Side-chain preferences of a minibinder against a Thermanaerothrix methyltransferase

The surface that the binder covers is a patch of β-strand bordered by loops, near the amino terminus of the methylated-DNA--protein-cysteine methyltransferase of Thermanaerothrix. It presents a tryptophan and several aliphatic side chains, interspersed with polar and charged groups. The binder, a 69-residue miniprotein, meets it mainly through its first and third helices.

Target sequence: MALVVGHLPNSPIGPISIWATPNGVIRLTIGGSIIEISSEGTGLKKARSILHQALDEVAAYLAGQLRQFRVPLDWLVVSPSSRPILEYTYTIPFGEVRTYGEIAAHLGRPKAARAVGSAMAHNPIPLIIPCHRVIGSDRTLHGYGAGEGLPTKVWLLQLEGHQIVNQRVA

Starting binder sequence: MSRRRGGRAITAAELFREFERWLRQFVGRPMLRAELDRFDREIQPELGDNPDARDYWAAMRDLARRRAR

Predicted complex (target, then binder):
């Protein structure tokens, strides 16, 4: 199957790379080097169409013009243990937050907050799967595994209308 | 990759993360076929019996092969 990559080199949070197959978006990275590769294989047209939709939607989101992503995701790239966690995270609306404990409790595993944190740290598709919307029970940001780390998480939460004071969502 | 001996096959997400990390060393220099072959040998044991990971690895390897000399 075809594997394609595209870039937003000048985004407000640094260079963005998006990888897609005919099954959907498989990865989004913030920061780092631009990787240029020629692509061939089965479903190249569909993979390119998905890639272009993802690039357009991410650019619109970062411009404050899009609140809900519609591009297909390939959920097979998420480990079985992370998938229920990241599927729930995907449903957190623009401008809202959830705690690690709330997600664990929603999944019927109230002691699984550490596993929720691990799923956030290994989220292959940040922004579209909005792990920046997941915070500590005291509303602290804790960490962010993409871009410049906490500064990028702060920027994204501020884009979504939150105020951040002393690394906490006010 | 010795922790794979814990019995779990690599996921497609983990595999892609390793592939992207490995690709970064070739920004600004050519990739040799032997370097790809070595990386392929390191990945093969991690795939286990996971057919999805094998399919995604085939796509990643084919992509890298077009760049390699």

No experiment stands behind the structures or outcomes described here; all are computed predictions. Each trial alters the running best, initially the starting binder, and is compared with it. Substituted positions always belong to the binder, and target residues are identified as such.

The first trial changes alanine 13 to tryptophan. This first-helix alanine rests on target Val77 and Pro124 and shares a backbone hydrogen bond with that valine. Following the substitution, the complex shows essentially unchanged predicted binding, and the alanine stays. Trp13 still touches the valine but lacks the other interactions, so its bulk may only compensate for what is lost.

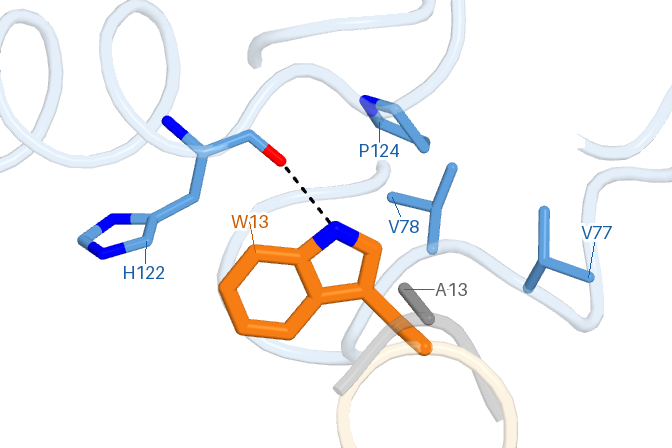
Alanine 13 to tryptophan beside target Val77 and Pro124, with the old side chain gray, the new one orange and target residues blue. In every panel, a dashed line is a polar contact in that particular model; the discussion ignores those that don't recur across predictions.

The second trial combines leucine 23 to phenylalanine, leucine 63 to phenylalanine and arginine 67 to histidine. In the first helix, Leu23 contacts target Ile35; in the third, Leu63 lies against target Leu3, Trp19, Ile37 and Ser39, while Arg67 grazes target Glu36. Under these substitutions, predicted affinity moves downward, and they are dropped. The variant cannot be placed reliably on the target. The rings may crowd sites that accommodate leucine, but no single change can be blamed.

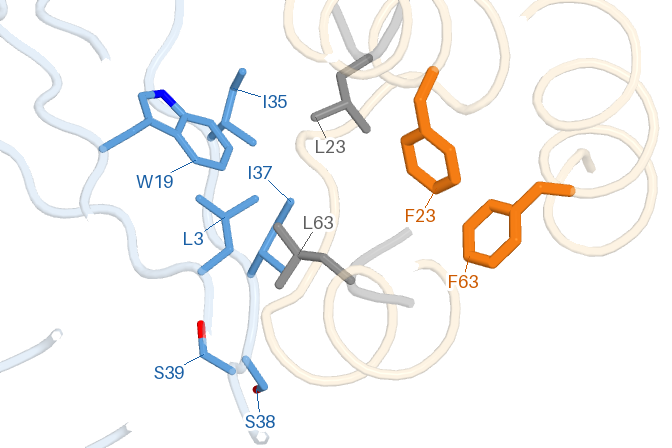
Leucines 23 and 63 to phenylalanine, overlaid on the earlier pose near target Leu3, Trp19, Ile35 and Ile37.

The third trial changes phenylalanine 16 to serine, replacing a first-helix ring that sits on the target's strand residues Trp19, Ile26 and Arg27. Predicted binding after this substitution is weaker, and Phe16 is retained. No dependable structure emerges, but a small polar side chain would probably leave this largely nonpolar patch uncovered.

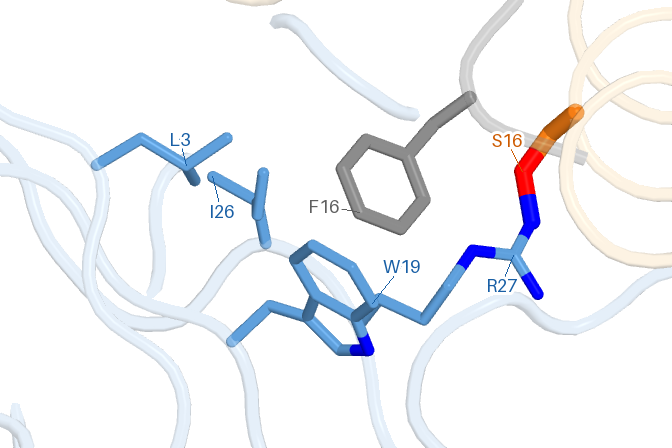
Phenylalanine 16 to serine, with target Trp19, Ile26 and Arg27.

The fourth trial changes alanine 59 to valine, where the third helix just brushes target Met1 and Leu3. Should it be adopted, the target is expected to be held more weakly, so the alanine stays. The new contacts are uncertain. Valine branches at its β-carbon and favors helices less than alanine does, so either crowding or a less stable helix could be responsible.

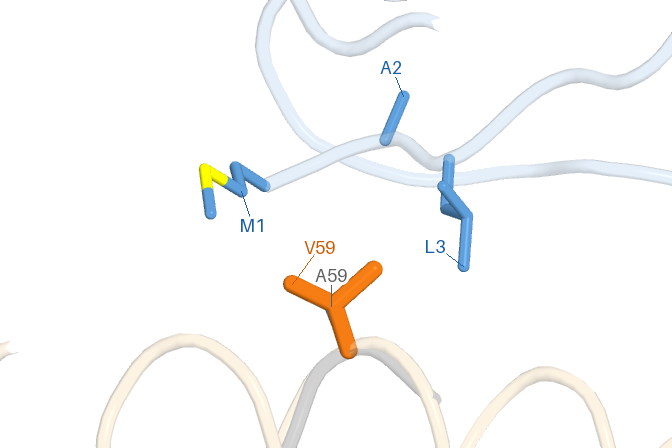
Alanine 59 to valine, overlaid on the earlier pose near target Met1, Ala2 and Leu3.

The fifth trial changes leucine 63 to arginine, amid target Leu3, Trp19, Ile37 and Ser39. Following this substitution, the modelled complex shows impaired binding, and the leucine is kept. The binder's position is unresolved, but a plausible cause is the cost of drawing a charged group out of water into mostly hydrophobic surroundings.

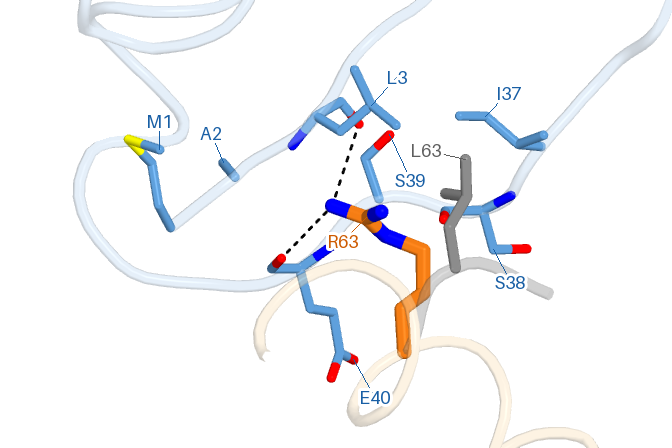
Leucine 63 to arginine, with target Leu3, Ile37, Ser39 and Glu40.

The sixth trial changes aspartate 52 to glycine, at a third-helix position in only marginal contact with target Leu76. Under this substitution, computed affinity falls, and the aspartate remains. So slight a contact does not explain the result, and the variant yields no trustworthy model. Glycine's flexibility may loosen the helix.

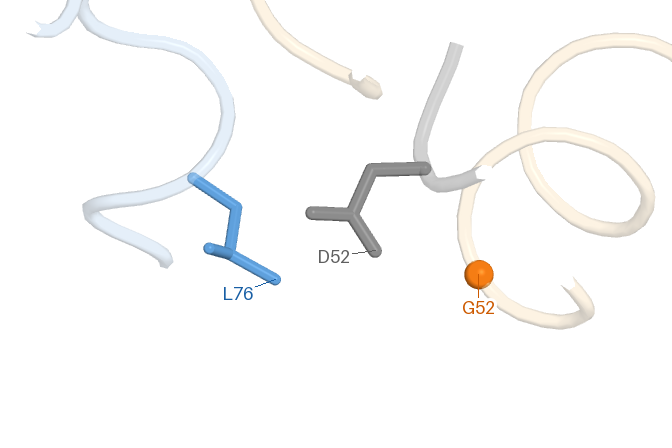
Aspartate 52 to glycine, with target Leu76.

The seventh trial changes phenylalanine 16 to tyrosine, adding a hydroxyl to the ring that meets target Trp19, Ile26 and Arg27. Binding afterward is predicted to be weaker, and the running best stands. The new ring cannot be located with confidence. Read alongside serine, the result suggests that the site needs a fitted nonpolar group and lacks room or a partner for the hydroxyl.

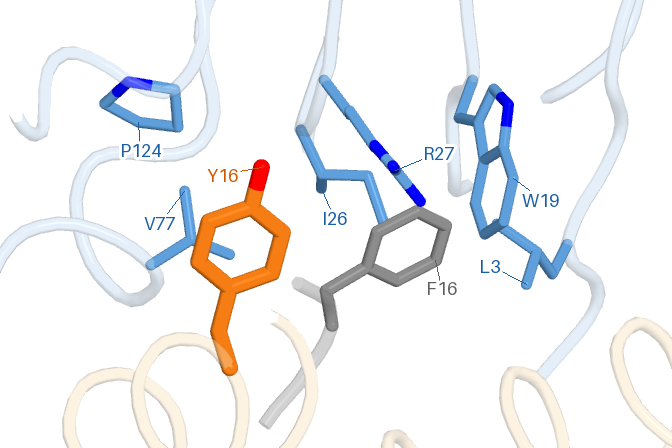
Phenylalanine 16 to tyrosine, with target Leu3, Trp19, Ile26 and Arg27.

The eighth trial combines leucine 23 to tyrosine, tyrosine 56 to valine and alanine 59 to tyrosine. Leu23 touches target Ile35, Tyr56 in the third helix lies on target Met1 and hydrogen-bonds to target Asp74, and Ala59 skims target Met1 and Leu3. With this set, the target is expected to be held less tightly, and none of it is kept. No reliable complex is obtained; redistributing so much bulk may spoil the fit of both helices.

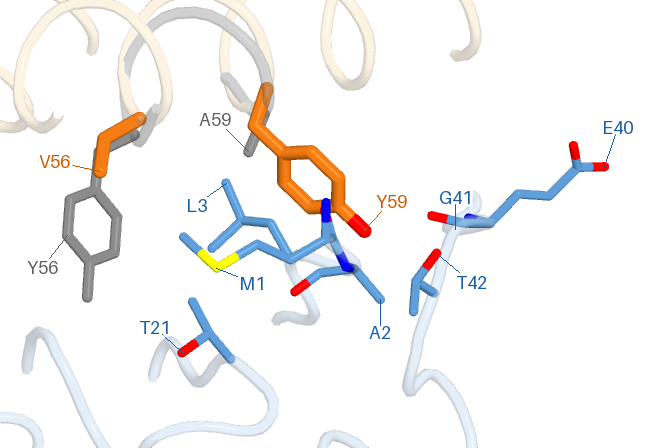
Tyrosine 56 to valine and alanine 59 to tyrosine, overlaid on the earlier pose near target Met1, Ala2 and Leu3.

The ninth trial changes tyrosine 56 to asparagine, altering only the residue that reaches target Met1 and Asp74. Following the substitution, predicted binding is impaired, and the tyrosine stays. Its replacement has no well-defined contacts. Asparagine can form hydrogen bonds, but it is shorter and probably offers the methionine too little nonpolar surface.

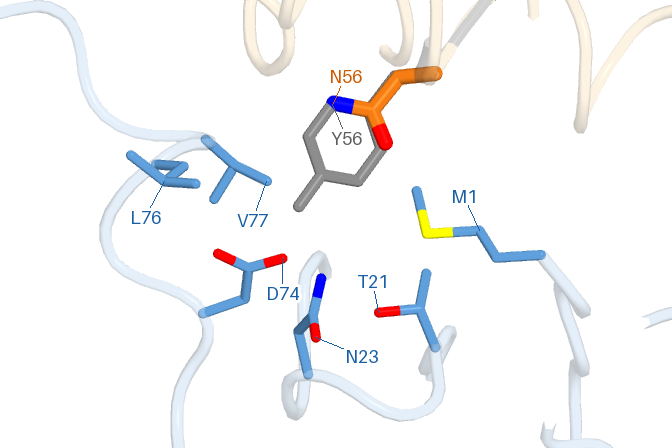
Tyrosine 56 to asparagine, overlaid on the earlier pose near target Met1, Asp74 and Leu76.

The tenth trial combines threonine 11 to histidine, methionine 60 to phenylalanine and arginine 67 to tyrosine. Thr11, in a loop, contacts target Ser79, while Met60 and Arg67 in the third helix lightly touch target Leu3 and Glu36, respectively. Under these substitutions, predicted affinity hardly moves, and the running best is unchanged. His11, Phe60 and Tyr67 settle against target Pro80, Leu3 and Ile37, respectively, but binder Leu23 leaves target Ile35. Gains and losses may roughly cancel.

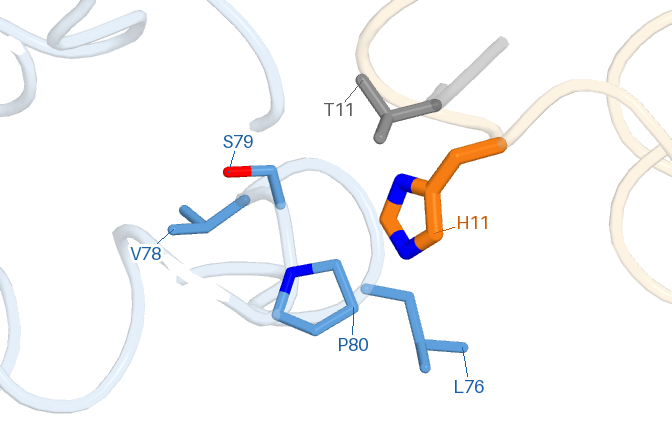
Threonine 11 to histidine, with target Ser79 and Pro80.

The eleventh trial changes leucine 23 to tyrosine on its own, at the contact with target Ile35. Computed binding after this substitution is weaker, and it is set aside. Although the bound arrangement is uncertain, every variant with a ring here has fared worse, which suggests limited room beside the target's isoleucines.

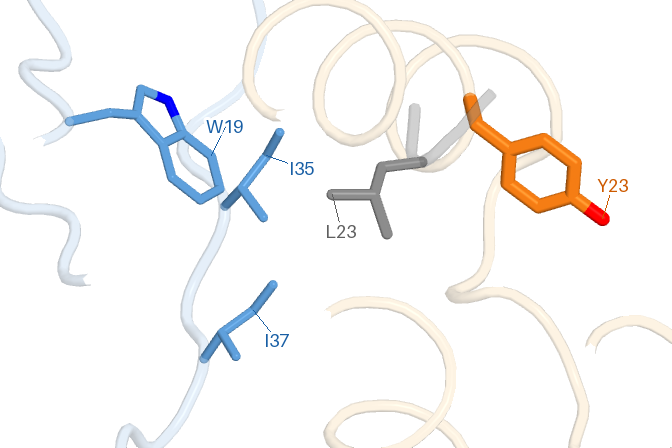
Leucine 23 to tyrosine, overlaid on the earlier pose near target Trp19, Ile35 and Ile37.

The twelfth trial changes alanine 12 to proline, where the beginning of the first helix leans on target Val77. Should it be adopted, the target is predicted to be held more tightly, and this variant becomes the running best. Pro12 touches the same valine, so no new partner explains the gain. Proline restricts the backbone and is well tolerated at the start of a helix, where it may steady the bound conformation.

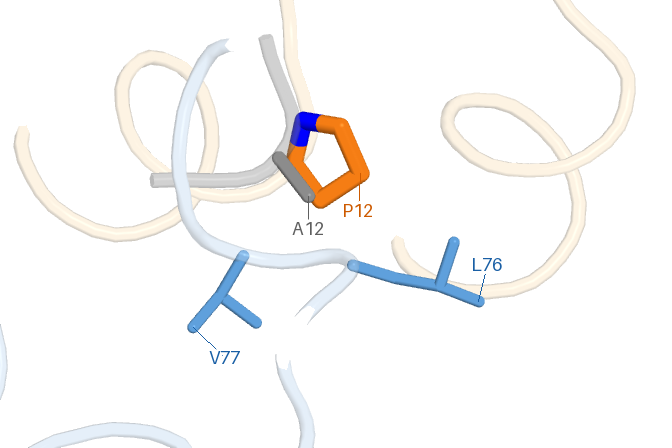
Alanine 12 to proline, with target Leu76 and Val77.

The thirteenth trial changes glutamate 20 to phenylalanine, at a first-helix position that forms a salt bridge with target Arg27. Following this substitution, the complex shows greatly impaired predicted binding, and the glutamate is kept. No convincing placement is found. Phenylalanine cannot supply the negative charge that complements the arginine, and its bulk may add to the penalty.

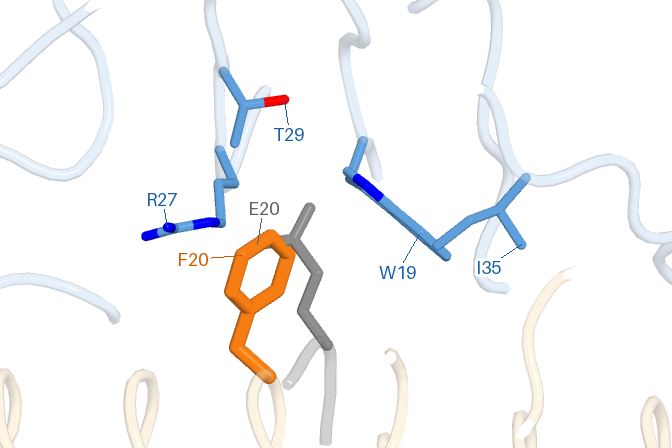
Glutamate 20 to phenylalanine, overlaid on the earlier pose near target Trp19, Arg27 and Thr29.

The fourteenth trial changes leucine 23 to isoleucine. In the running best, this leucine contacts target Trp19, Ile35 and Ile37. Under the substitution, predicted affinity moves sharply upward, and Ile23 is carried forward with Pro12. Of those partners, the isoleucine keeps only target Ile37, but binder Phe19 now meets target Trp19, and binder Glu20 lies against target Trp19 and Thr29. Since the two side chains are isomers, the gain probably comes from shape, which may let neighboring residues sit closer to the strands.

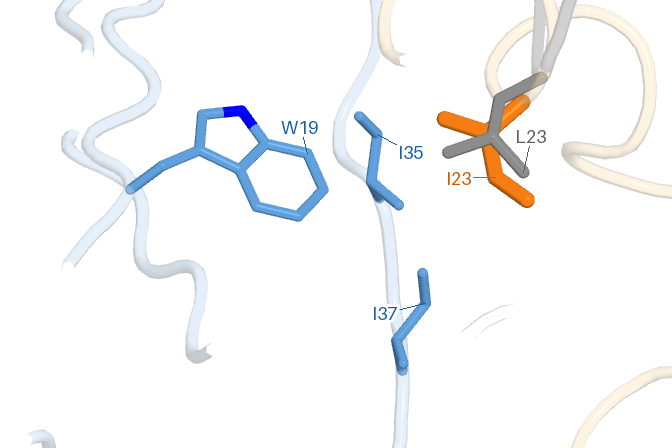
Leucine 23 to isoleucine, with target Trp19, Ile35 and Ile37.

The fifteenth trial combines proline 12 to alanine, phenylalanine 16 to isoleucine and glutamate 20 to lysine. Pro12 touches target Val77, and Phe16 now rests on target Leu3 and Ile26. Glu20 pairs with target Arg27 and hydrogen-bonds to target Trp19 and Thr29. Predicted binding after these substitutions is far weaker, and all are discarded. The new contacts cannot be assigned. Lysine may repel the arginine, although the loss of the proline and the ring could also contribute.

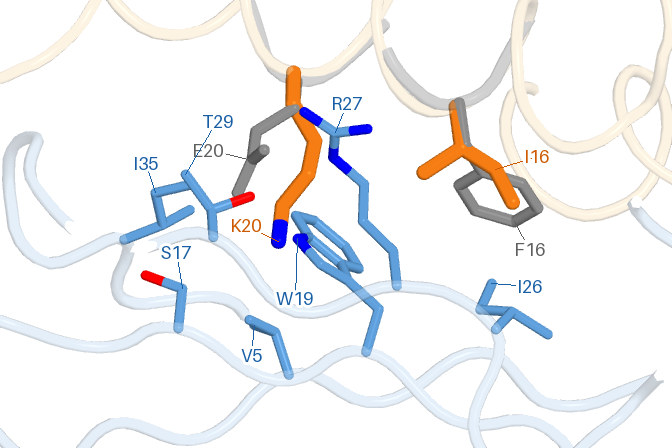
Glutamate 20 to lysine and phenylalanine 16 to isoleucine, overlaid on the earlier pose near target Trp19, Ile26 and Arg27.

The sixteenth trial combines phenylalanine 16 to histidine, phenylalanine 19 to valine and tyrosine 56 to serine. Phe16 covers target Leu3 and Ile26, Phe19 meets target Trp19, and Tyr56 contacts target Met1, Val77 and Asp74. Were these adopted, the target would be expected to be held much more weakly, so the running best stands. No credible complex results. Making three aromatic residues smaller or more polar probably removes hydrophobic packing, though their shares cannot be separated.

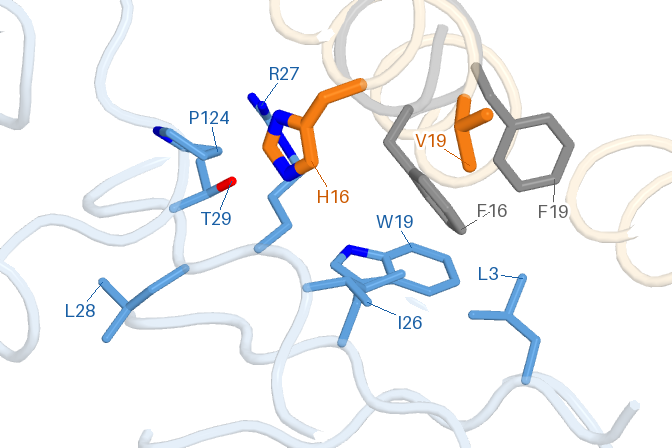
Phenylalanine 16 to histidine and phenylalanine 19 to valine, overlaid on the earlier pose near target Leu3, Trp19 and Ile26.

The seventeenth trial combines phenylalanine 19 to methionine, glutamate 20 to leucine and arginine 66 to tyrosine. Phe19 and Glu20 both touch target Trp19, and the glutamate also engages target Arg27 and Thr29. Arg66, in the third helix, forms a salt bridge with target Glu40 and a hydrogen bond to the backbone of target Ser38. Following these substitutions, modelled binding is severely impaired, and none is retained. The geometry is undetermined, but removing both salt bridges is a plausible cause.

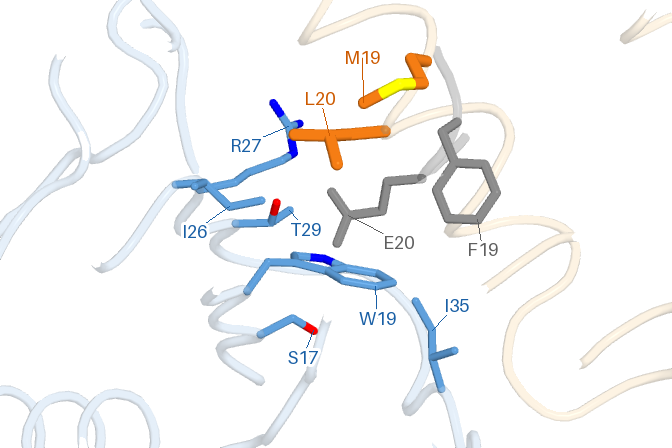
Glutamate 20 to leucine and phenylalanine 19 to methionine, overlaid on the earlier pose near target Trp19, Arg27 and Thr29.

The eighteenth trial combines proline 12 to threonine, alanine 13 to valine and glutamate 20 to lysine. Pro12 and Ala13 adjoin target Val77, the alanine also touching target Pro124, while Glu20 engages target Trp19, Arg27 and Thr29. Under these substitutions, computed affinity drops steeply, and the variant is rejected. It has no reliable bound structure. Charge reversal is again a likely contributor, but is not isolated from the changes at the start of the helix.

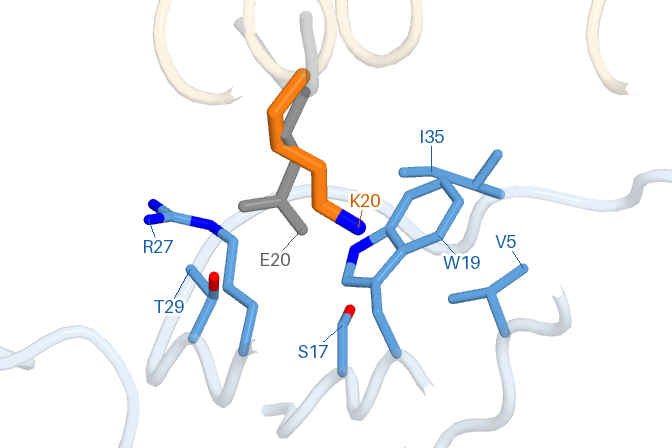
Glutamate 20 to lysine, overlaid on the earlier pose near target Trp19, Arg27 and Thr29.

The nineteenth trial combines aspartate 55 to arginine, tyrosine 56 to leucine and arginine 67 to alanine, all in the third helix. Asp55 scarcely reaches target Met1, and Tyr56 lies on target Met1 and Val77 and hydrogen-bonds to target Asp74. Arg67 contacts target Ile37 and hydrogen-bonds to the backbone of target Glu36. Predicted binding after these substitutions is stronger, and all three enter the running best.

Arg55 and Leu56 both rest on target Met1, the leucine also reaches target Leu76, and Ala67 stays against target Ile37. Elsewhere, binder Ile23, Asp52 and Leu63 gain contacts with target Ile35, Leu76 and Val4, respectively. Binder Thr11 leaves target Ser79, and binder Ala13 loses its hydrogen bond to target Val77 and its contact with target Pro124. Broader nonpolar packing may outweigh the lost hydrogen bonds, but the credit belongs to the set.

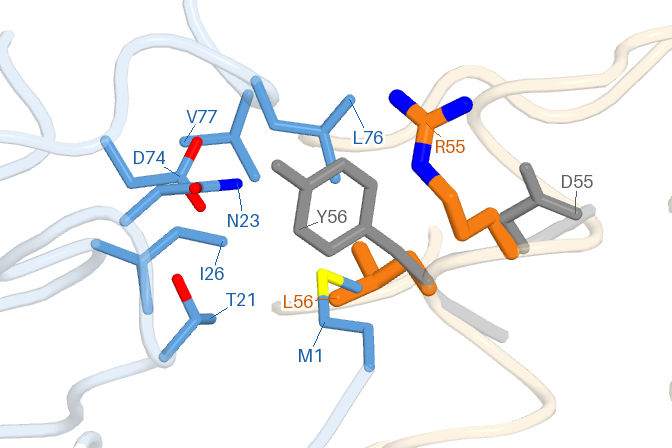
Tyrosine 56 to leucine and aspartate 55 to arginine, with target Met1, Asp74, Leu76 and Val77.

This variant is the best overall, differing from the start by Pro12, Ile23, Arg55, Leu56 and Ala67. Its interface is modelled with confidence, and its predicted binding is far stronger than that of the starting binder.

Final binder sequence: MSRRRGGRAITPAELFREFERWIRQFVGRPMLRAELDRFDREIQPELGDNPDARRLWAAMRDLARRAAR

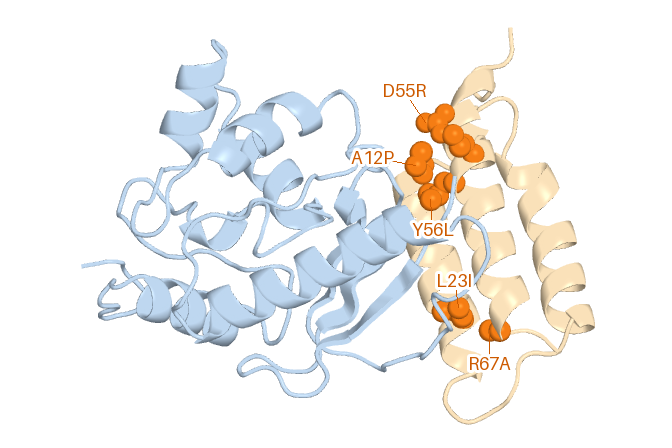
The whole final complex, with the target pale blue, the binder pale orange and side chains that differ from the start as orange spheres.

Against this target, the predictions favor a first helix that places Phe16 and Phe19 around target Trp19 and offers Glu20 to target Arg27; every variant lacking that glutamate fares far worse. They prefer proline at binder position 12 and an aliphatic side chain at 23, particularly isoleucine. On the third helix, they favor Leu63 in the target's hydrophobic cluster, a small residue at 59, and substantial nonpolar surface at 56 against target Met1, with leucine supported only in company with Arg55 and Ala67. They argue against serine or tyrosine at 16, loss of the negative charge at 20, a ring at 23, glycine at 52, a short polar side chain at 56 and arginine at 63.